The target is protein C10 from Chironomini: MSHSINLETTRSILIDILKAITLPENSKRINDAKSASGKETIKFFQNVFPIVMEIQMQVVTKYGFAGREGLVLYEQLVREFENTDQEIARLREQIRQNYLPPMSSGSSPDILI

The starting binder is a 114-residue nanobody: QVQLVETGGGLVQPGGSLRLSCTASGFPVYEFVITWYRQAPGKQRELVAVIFKWKMIPNYTDSVRGRFTISRDNTKNMVYLQMNSLKPEDTAVYYCNVLNFKSWGQGTQVTVSS

Predicted structure:
């Protein structure tokens, strides 16, 4: 199966990820994990990041991006479009807000994403 | 084809230093979030350090903060864990991985013993 996809399909995948994150069940899982993590960055990565990544993986698998190789291809594809398309970049930023650590939680202010 | 291999472990005295290496094949390390985990005998695997694909500063678990440094060499496609001021409680098998990967390599044994 080919993993070549165009800009429109890439946009659809990102929108589907955002929809999945905002489903009530998933939003509750994420918020509960955030509350359990407090302000410690490492606990955030232990508790929150895996949930968001699991949701993302479930979506991209439906588009044929499974396993290590599939994840690598997906990230490379999305990165290419993110560099050249404003809407893709904005969608990726919205998704990142769900798994990036808090900016003031002992992290350096030199954070760019 | 997509693989990470850990090397650099060994036996060291308390207060000593080691540098662990994580060699990646099949993907560039700068595109992914890379982690180091460790597992001591009879314990669960725990996150030790994380380096991001963005310009974020790496992060560490409290027990190693200030002693361990994670870094990346994109030219060699490697990630390192510099371990200073080693303590017996740092004794473990150390693993590197991409955060989303569910399978683990063989790891590299670090033993801190007087």
């Amino acid at each position: 199966m080919s993993h070549s996809i165009n800009l429109e399909t890439t946009r659809s995948i990102l929108i589907d990820i955002l929809k999945a994150i905002t489903l009530p069940e998933n939003s509750k899982r994420i918020n509960d994990a955030k509350s359990a993590s407090g302000k410690e960055t490492i606990k955030f990565f232990q508790n929150v990041f895996p949930i968001v990544m699991e949701i993302q993986m479930q979506v991209v698998t439906k588009y044929g991006f499974a396993g290590r190789e599939g994840l690598v291809l997906y990230e490379q594809l999305v990165r290419e479009f993110e560099n050249t398309d404003q809407e893709i970049a904005r969608l990726r930023e919205q998704i990142r807000q769900n798994y990036l650590p808090p900016m003031s939680s002992g992290s350096s202010p030199d954070i760019l994403i | 084809q997509v693989q990470l291999v850990e090397t650099g472990g060994g036996l060291v005295q308390p207060g000593g230093s080691l540098r662990l290496s994580c060699t990646a094949s099949g993907f560039p390390v700068y595109e992914f979030v890379i982690t180091w985990y460790r597992q001591a005998p009879g314990k669960q695997r725990e996150l030790v350090a994380v380096i991001f694909k963005w310009k974020m500063i790496p992060n560490y678990t409290d027990s190693v903060r200030g002693r361990f440094t994670i870094s990346r060499d994109n030219t060699k496609n490697m990630v390192y864990l510099q371990m200073n001021s080693l303590k017996p409680e740092d004794t473990a098998v150390y693993y590197c991985n991409v955060l989303n990967f569910k399978s683990w390599g063989q790891g590299t044994q670090v033993t801190v013993s007087s």

The site is mostly helical. The target's Ile42, Phe45, Phe49, Met53, Leu71 and Val72 provide hydrophobic surface, with charged Arg68, Glu75 and Arg79 nearby. Numbering is sequential along each chain, without an antibody scheme.

All structures and binding effects here are model predictions and may differ from what experiments would show. Each mutant is made from, and compared with, the best design so far, called the template.

## Mutant 1

Modeling suggests that with G26I, K55H and F101E the binder loses much of its affinity. In the template, CDR3's Phe101 lies against the target's Arg68, Leu71 and Val72, while binder Gly26 and Lys55 make little or no contact. The mutant has no reliable pose, but a carboxylate beside nonpolar side chains is the likeliest problem.

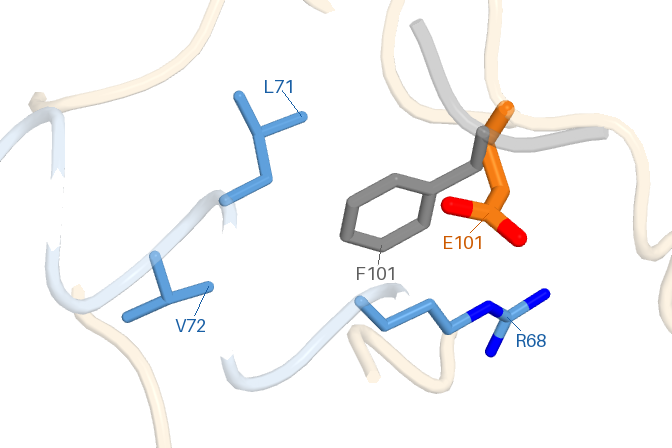
F101E overlaid on the template's pose by target Arg68, Leu71 and Val72, with the old side chain gray, the new one orange and target residues blue. In every panel, a dashed line is a polar contact in that particular model; the discussion ignores those that don't recur across predictions.

## Mutant 2

When N100D and F101L enter the template, predicted binding is greatly weakened. Binder Asn100 rests on the target's Met53 and Leu71, where a charge would probably be costly to bury, and leucine lacks Phe101's flat ring. No dependable complex emerges, and either replacement could be responsible.

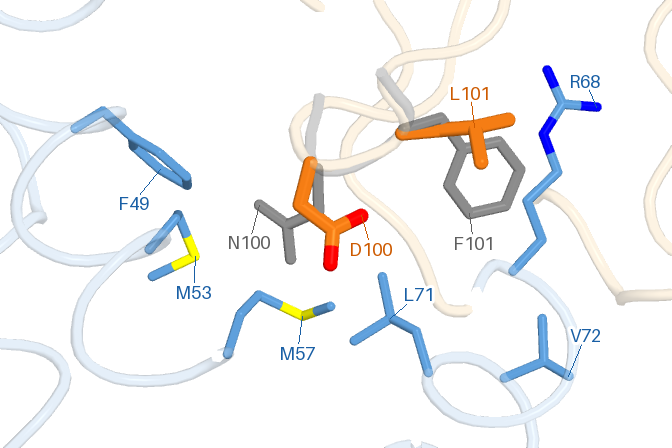
N100D and F101L overlaid on the template's pose, with target Met53, Arg68, Leu71 and Val72.

## Mutant 3

The E31Y, F52E, I57R form is predicted to perform far worse than the template. It gives up binder Glu31's salt bridge to target Arg79 and the Phe52 ring that meets target Phe45; binder Ile57 has no steady partner. Without a trustworthy pose, the loss cannot be traced to one replacement.

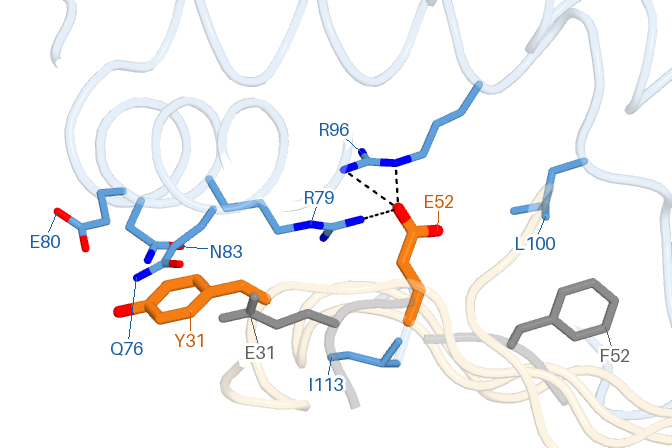
E31Y and F52E, with target Gln76, Arg79 and Arg96.

## Mutant 4

The model suggests that E31Y, N100G and F101L leave affinity far lower than before. The binder sheds its acidic partner for target Arg79, a side chain touching target Met53 and the ring against target Val72. These losses may add up, though the new contacts are unresolved.

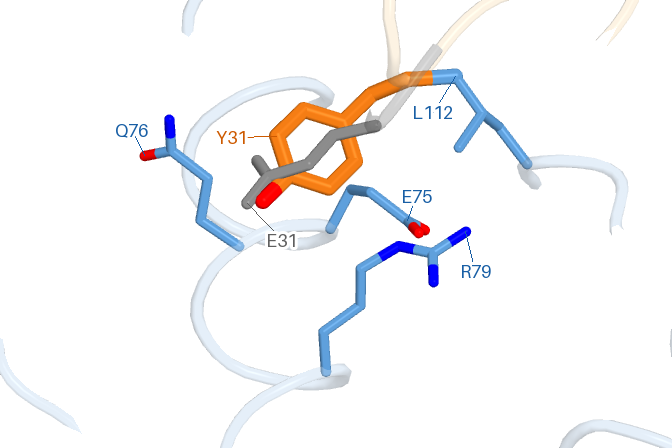
E31Y, with target Glu75, Gln76 and Arg79.

## Mutant 5

The Y30S, K55G mutant is predicted to be affinity-lowering and cannot be placed with confidence. In the template, Tyr30 only grazes target Arg79, and binder Lys55 has no stable contact, so the contacts do not explain the loss.

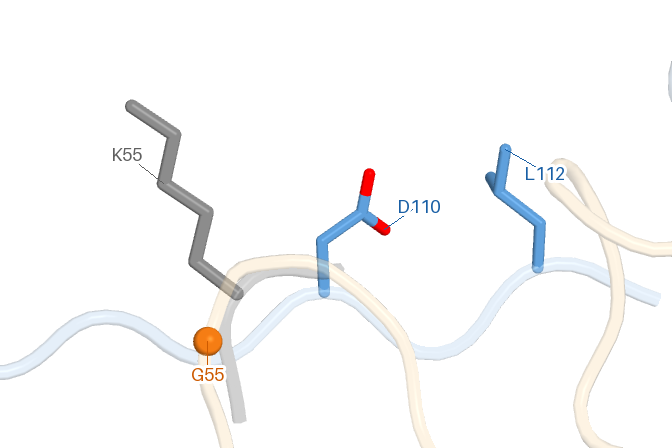
K55G, with target Asp110 and Leu112.

## Mutant 6

The computed effect of W54R and F101L on binding is strongly detrimental, and the pose becomes uncertain. Binder Trp54 has no steady contact to lose. Suspicion falls on F101L, common to mutants 2 and 4, as leucine may cover target Arg68, Leu71 and Val72 less well than phenylalanine.

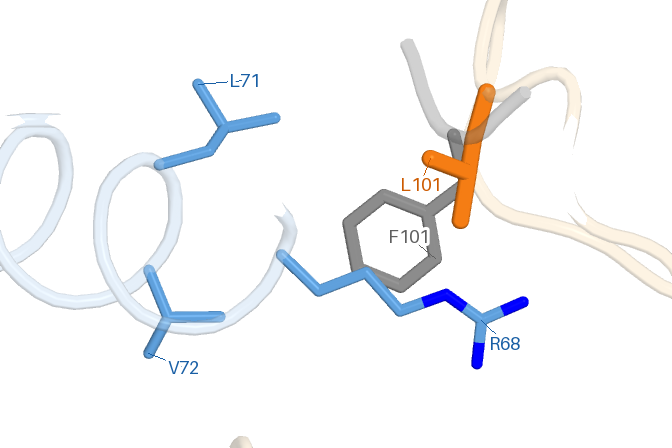
F101L overlaid on the template's pose, with target Arg68, Leu71 and Val72.

## Mutant 7

Modeling suggests that G26H, V50A and S103Y cost the binder much of its affinity. Binder Ser103 hydrogen-bonds to target Arg68 through both backbone and side chain, an arrangement a bulky tyrosine could disrupt. Binder Gly26 and Val50 only brush the target, but with no reliable pose their replacements cannot be cleared.

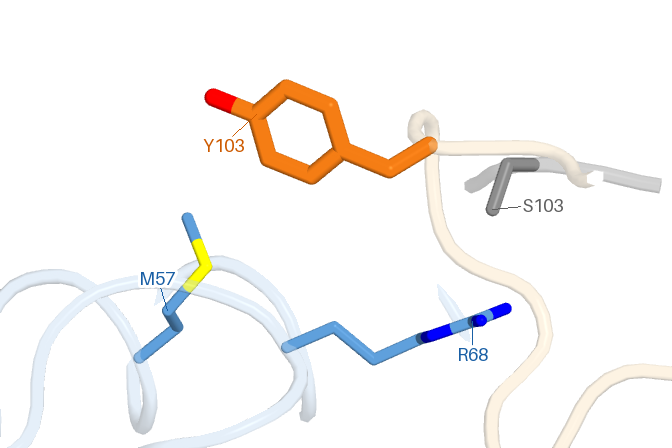
S103Y, with target Met57 and Arg68.

## Mutant 8

When E31D and F101G are introduced, modeled binding is much weaker. Aspartate keeps the charge but has less reach toward target Arg79. Glycine removes the whole side chain facing target Leu71 and Val72, plausibly the greater loss, although no settled structure confirms this.

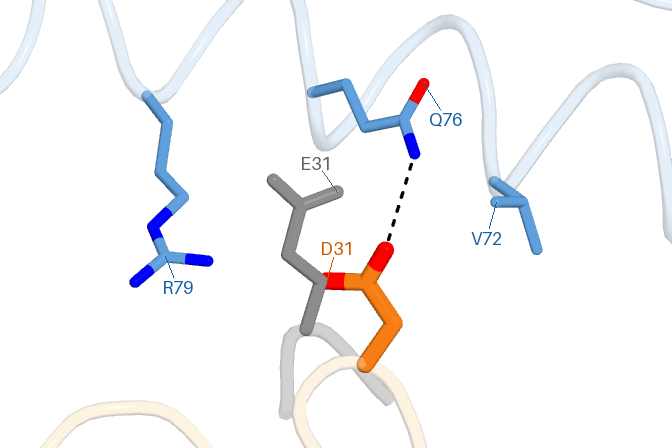
E31D, with target Val72, Gln76 and Arg79.

## Mutant 9

Against the target, the N59I, F101H form is expected to do far worse than the template. Its placement is unresolved. Isoleucine replaces a polar neighbor of target Thr41, while histidine offers target Leu71 and Val72 a smaller, more polar ring. Aromaticity alone may not suffice at binder position 101.

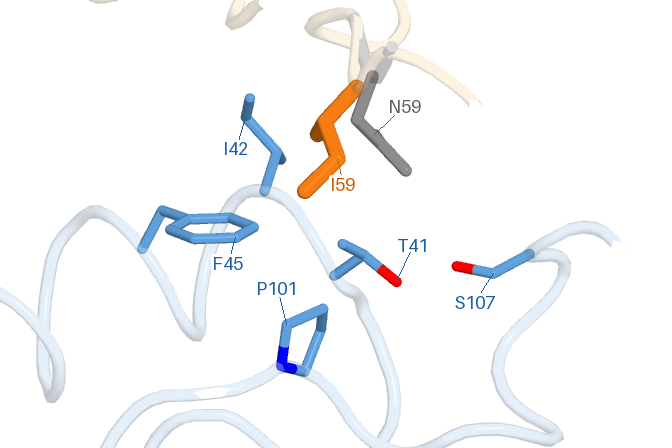
N59I overlaid on the template's pose, with target Thr41, Ile42 and Phe45.

## Mutant 10

The model suggests that W54R and N100Y leave affinity higher than before. Binder Tyr100 meets target Met53 and Leu71 as asparagine does, but offers them a broader nonpolar face. Binder Arg54 lightly touches the oppositely charged target Asp110, where tryptophan has no steady contact. Either may help, and both are carried into the new template.

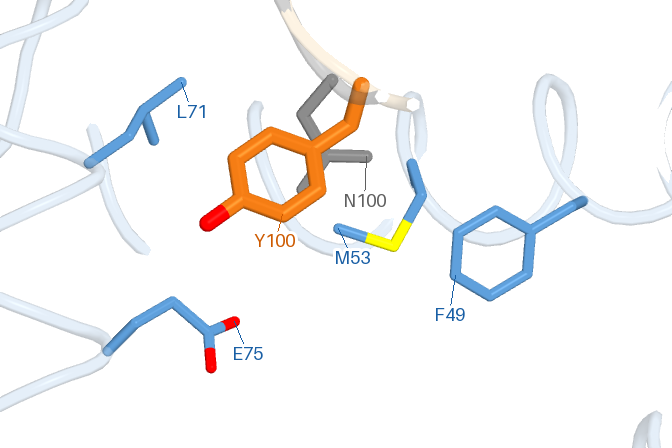
N100Y, with target Phe49, Met53 and Leu71.

## Mutant 11

The F32H, K53T mutant is predicted to be roughly affinity-preserving. Binder His32 keeps the contact with target Val72 but loses Glu75. Threonine relieves binder Lys53's likely repulsion from target Arg92, while trading packing against target Ile113 for glancing contacts nearby. Binder Lys55 and Tyr100 gain target Asp110 and Phe49, respectively. Gains and losses may cancel, and the template stays.

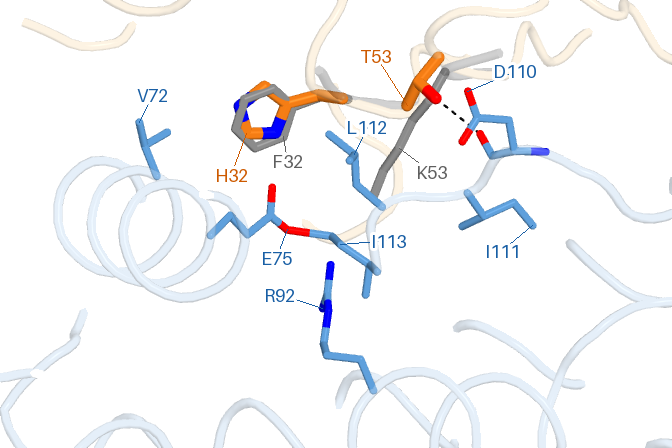
K53T and F32H, with target Val72, Glu75, Arg92 and Ile113.

## Mutant 12

The predicted effect of F32Y and L99V on binding is detrimental. Binder Tyr32 holds target Val72 but not Glu75, and binder Asn59 leaves target Thr41. Binder Val99 still reaches target Phe45 and Phe49. Since mutant 11 loses the same Glu75 contact without net harm, looser packing by the shorter valine or the added tyrosine hydroxyl may be responsible.

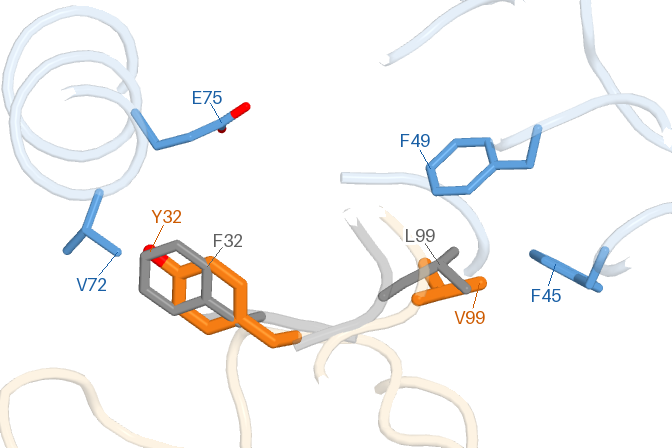
L99V and F32Y, with target Phe45, Phe49, Val72 and Glu75.

## Mutant 13

Modeling suggests that with F52E, K53S and K55N the binder gains affinity. Its Glu52 still lies against target Phe45, so that contact needs no ring. Binder Ser53 meets target Leu112 instead of Ile113 and removes the positive charge near target Arg92, while binder position 55 remains without a steady partner. Binder Val33 and Val50 gain contacts with target Phe45 and Ile42, respectively.

A less positive CDR2 may sit more comfortably here, though no replacement is isolated. All three join the template, and the loss in mutant 3 now seems to reflect the setting of F52E or its companions.

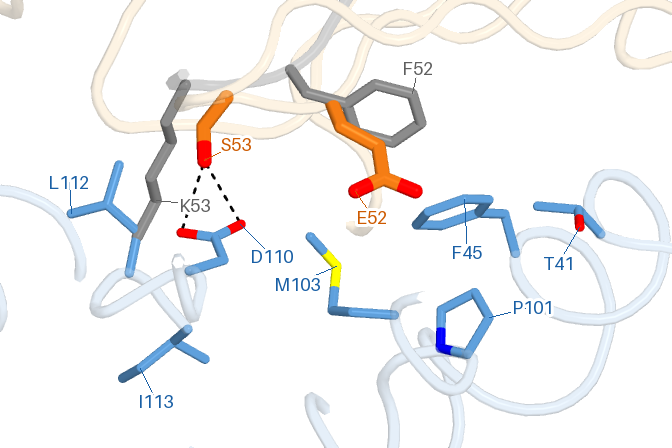
K53S and F52E, with target Phe45, Leu112 and Ile113.

## Mutant 14

When F27V, L99R and F101W enter the template, predicted binding falls sharply. In the template, Phe27 touches target Val72, Leu99 touches target Phe45 and Phe49, and Phe101 touches target Arg68. Arginine brings charge to a hydrophobic patch and tryptophan may be too large, but there is no credible pose to test either idea.

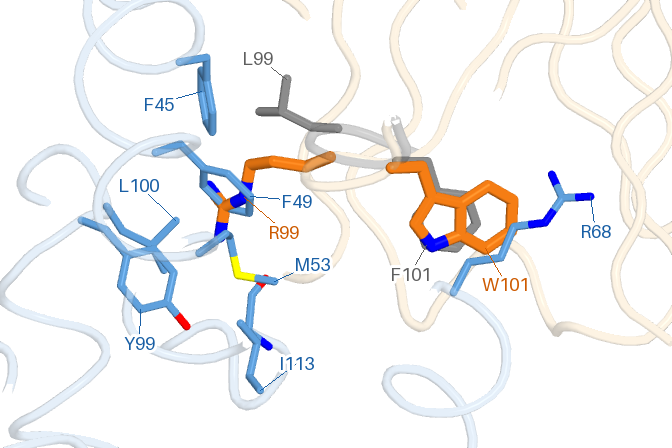
L99R and F101W overlaid on the template's pose, with target Phe45, Phe49 and Arg68.

## Mutant 15

The G26Y, V50E form is computed to bind far worse than the template, with no well-defined complex. Binder Val50 sits against target Ile42 and Phe45, which cannot compensate a buried carboxylate. G26Y may contribute too: the glycine only skims target Val72, but its backbone freedom could matter to CDR1.

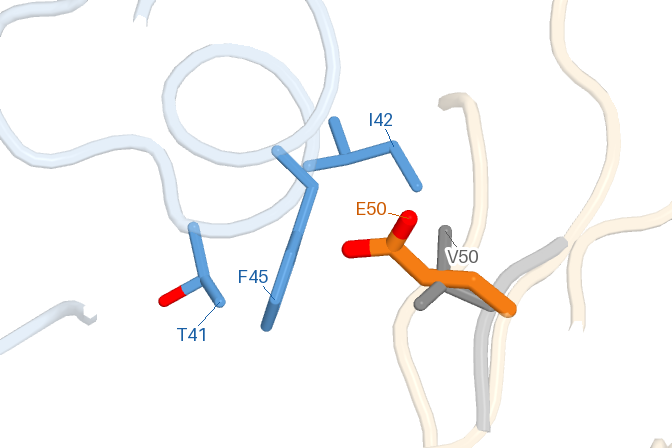
V50E overlaid on the template's pose, with target Thr41, Ile42 and Phe45.

## Mutant 16

The model suggests that F27I and Y100I leave affinity lower than before. Binder Ile27 retains target Val72, while position 100 moves from target Met53, Glu54 and Met57 to Met53, Leu71 and Ile113. Binder Glu31 gains a backbone hydrogen bond to target Arg79, but binder Val50 and Arg54 lose target Ile42 and Asp110, respectively. Ring shape, beyond hydrophobicity, seems to matter at one or both replaced positions.

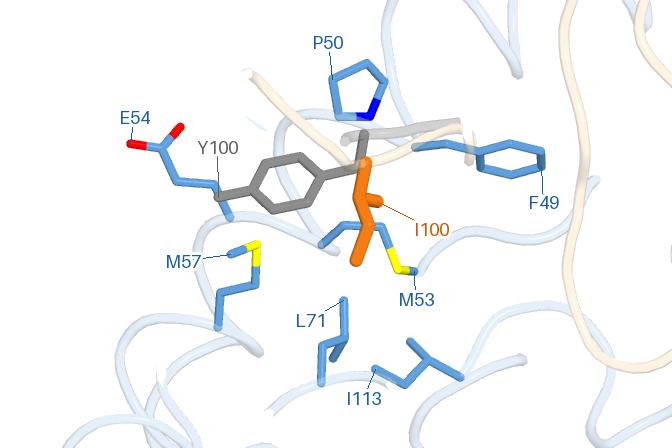
Y100I, with target Met53, Glu54, Met57, Leu71 and Ile113.

## Mutant 17

The Y30S, V33D mutant is predicted to be affinity-enhancing. Local contacts do not explain this: binder Ser30 loses tyrosine's faint touch on target Leu112, and binder Asp33 trades valine's packing against target Phe45 and Phe49 for marginal contact with Phe49 and Leu112.

The benefit may come from CDR1 resettling. Its Glu31 exchanges packing against target Arg79 for a backbone hydrogen bond and also bonds to target Gln76, which binder Phe32 now touches. This apparently outweighs binder Val50 and Arg54 losing target Ile42 and Asp110. Both replacements are carried forward.

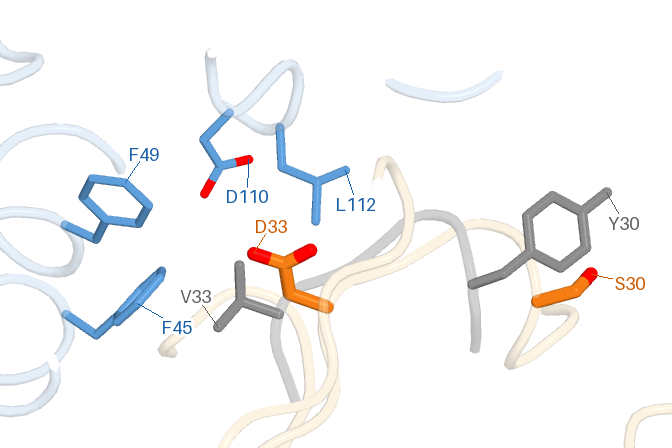
V33D and Y30S, with target Phe45, Phe49 and Leu112.

## Mutant 18

The modeled effect of P28T and K102N on binding is strongly detrimental. Binder Pro28 grazes target Gln76 and binder Lys102 rests on target Pro50; neither new residue keeps a steady contact. The pose shifts, breaking binder Leu47's backbone hydrogen bond to target Gln46 and binder Phe32's contact with target Gln76. Binder Asn59 slides from target Phe45 to Thr41, and binder Leu99 gains target Phe45 and Phe49. Proline's rigidity or lysine's long side chain may help hold the template in place.

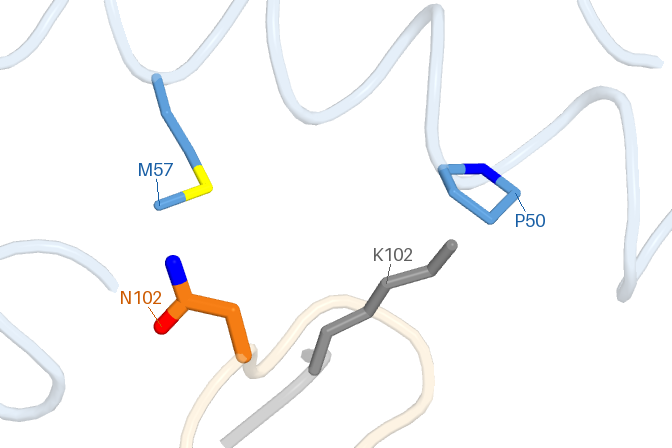
K102N, with target Pro50 and Met57.

## What the target wants

The best design is mutant 17: QVQLVETGGGLVQPGGSLRLSCTASGFPVSEFDITWYRQAPGKQRELVAVIESRNMIPNYTDSVRGRFTISRDNTKNMVYLQMNSLKPEDTAVYYCNVLYFKSWGQGTQVTVSS

It carries Y30S, V33D, F52E, K53S, W54R, K55N and N100Y. It is predicted to bind far better than the starting nanobody, with a confidently modeled interface.

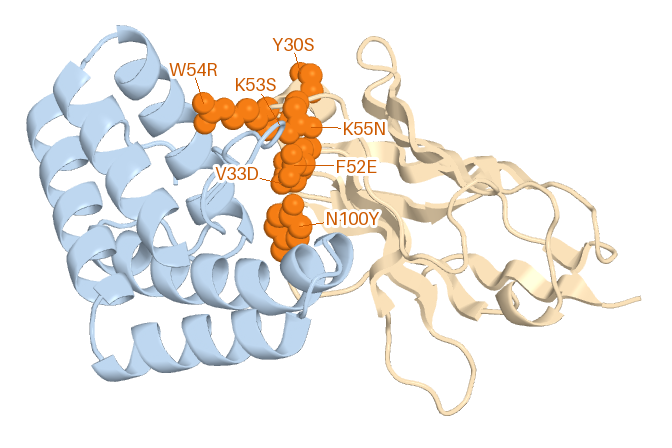
The final complex, with the target pale blue, the binder pale orange and side chains that differ from the start as orange spheres.

The predictions favor a hydrophobic CDR3 center: leucine at 99 against target Met53 and Val72, tyrosine at 100 against target Phe45, Phe49, Pro50 and Met53, and phenylalanine at 101 against target Met57, Arg68 and Leu71. Every mutant that replaces binder Phe101 is predicted to fare far worse. Beside it, the favored design keeps a long Lys102 on target Pro50 and a small Ser103 hydrogen-bonded to target Arg68.

Around this center, the binder's nonpolar Leu47 and Val50 cover target Phe45, its Val2 and Phe32 cover target Val72, and its Glu31 hydrogen-bonds to target Gln76 and Arg79. The predictions also favor small polar residues at binder positions 30, 53 and 55 in combination with acids at 33 and 52.

They argue against charge at binder positions 50 and 99 through 101, bulk at 103, and replacing Gly26 or the Pro28 and Lys102 pair. Since every mutant combines replacements, these preferences for individual positions remain inferences.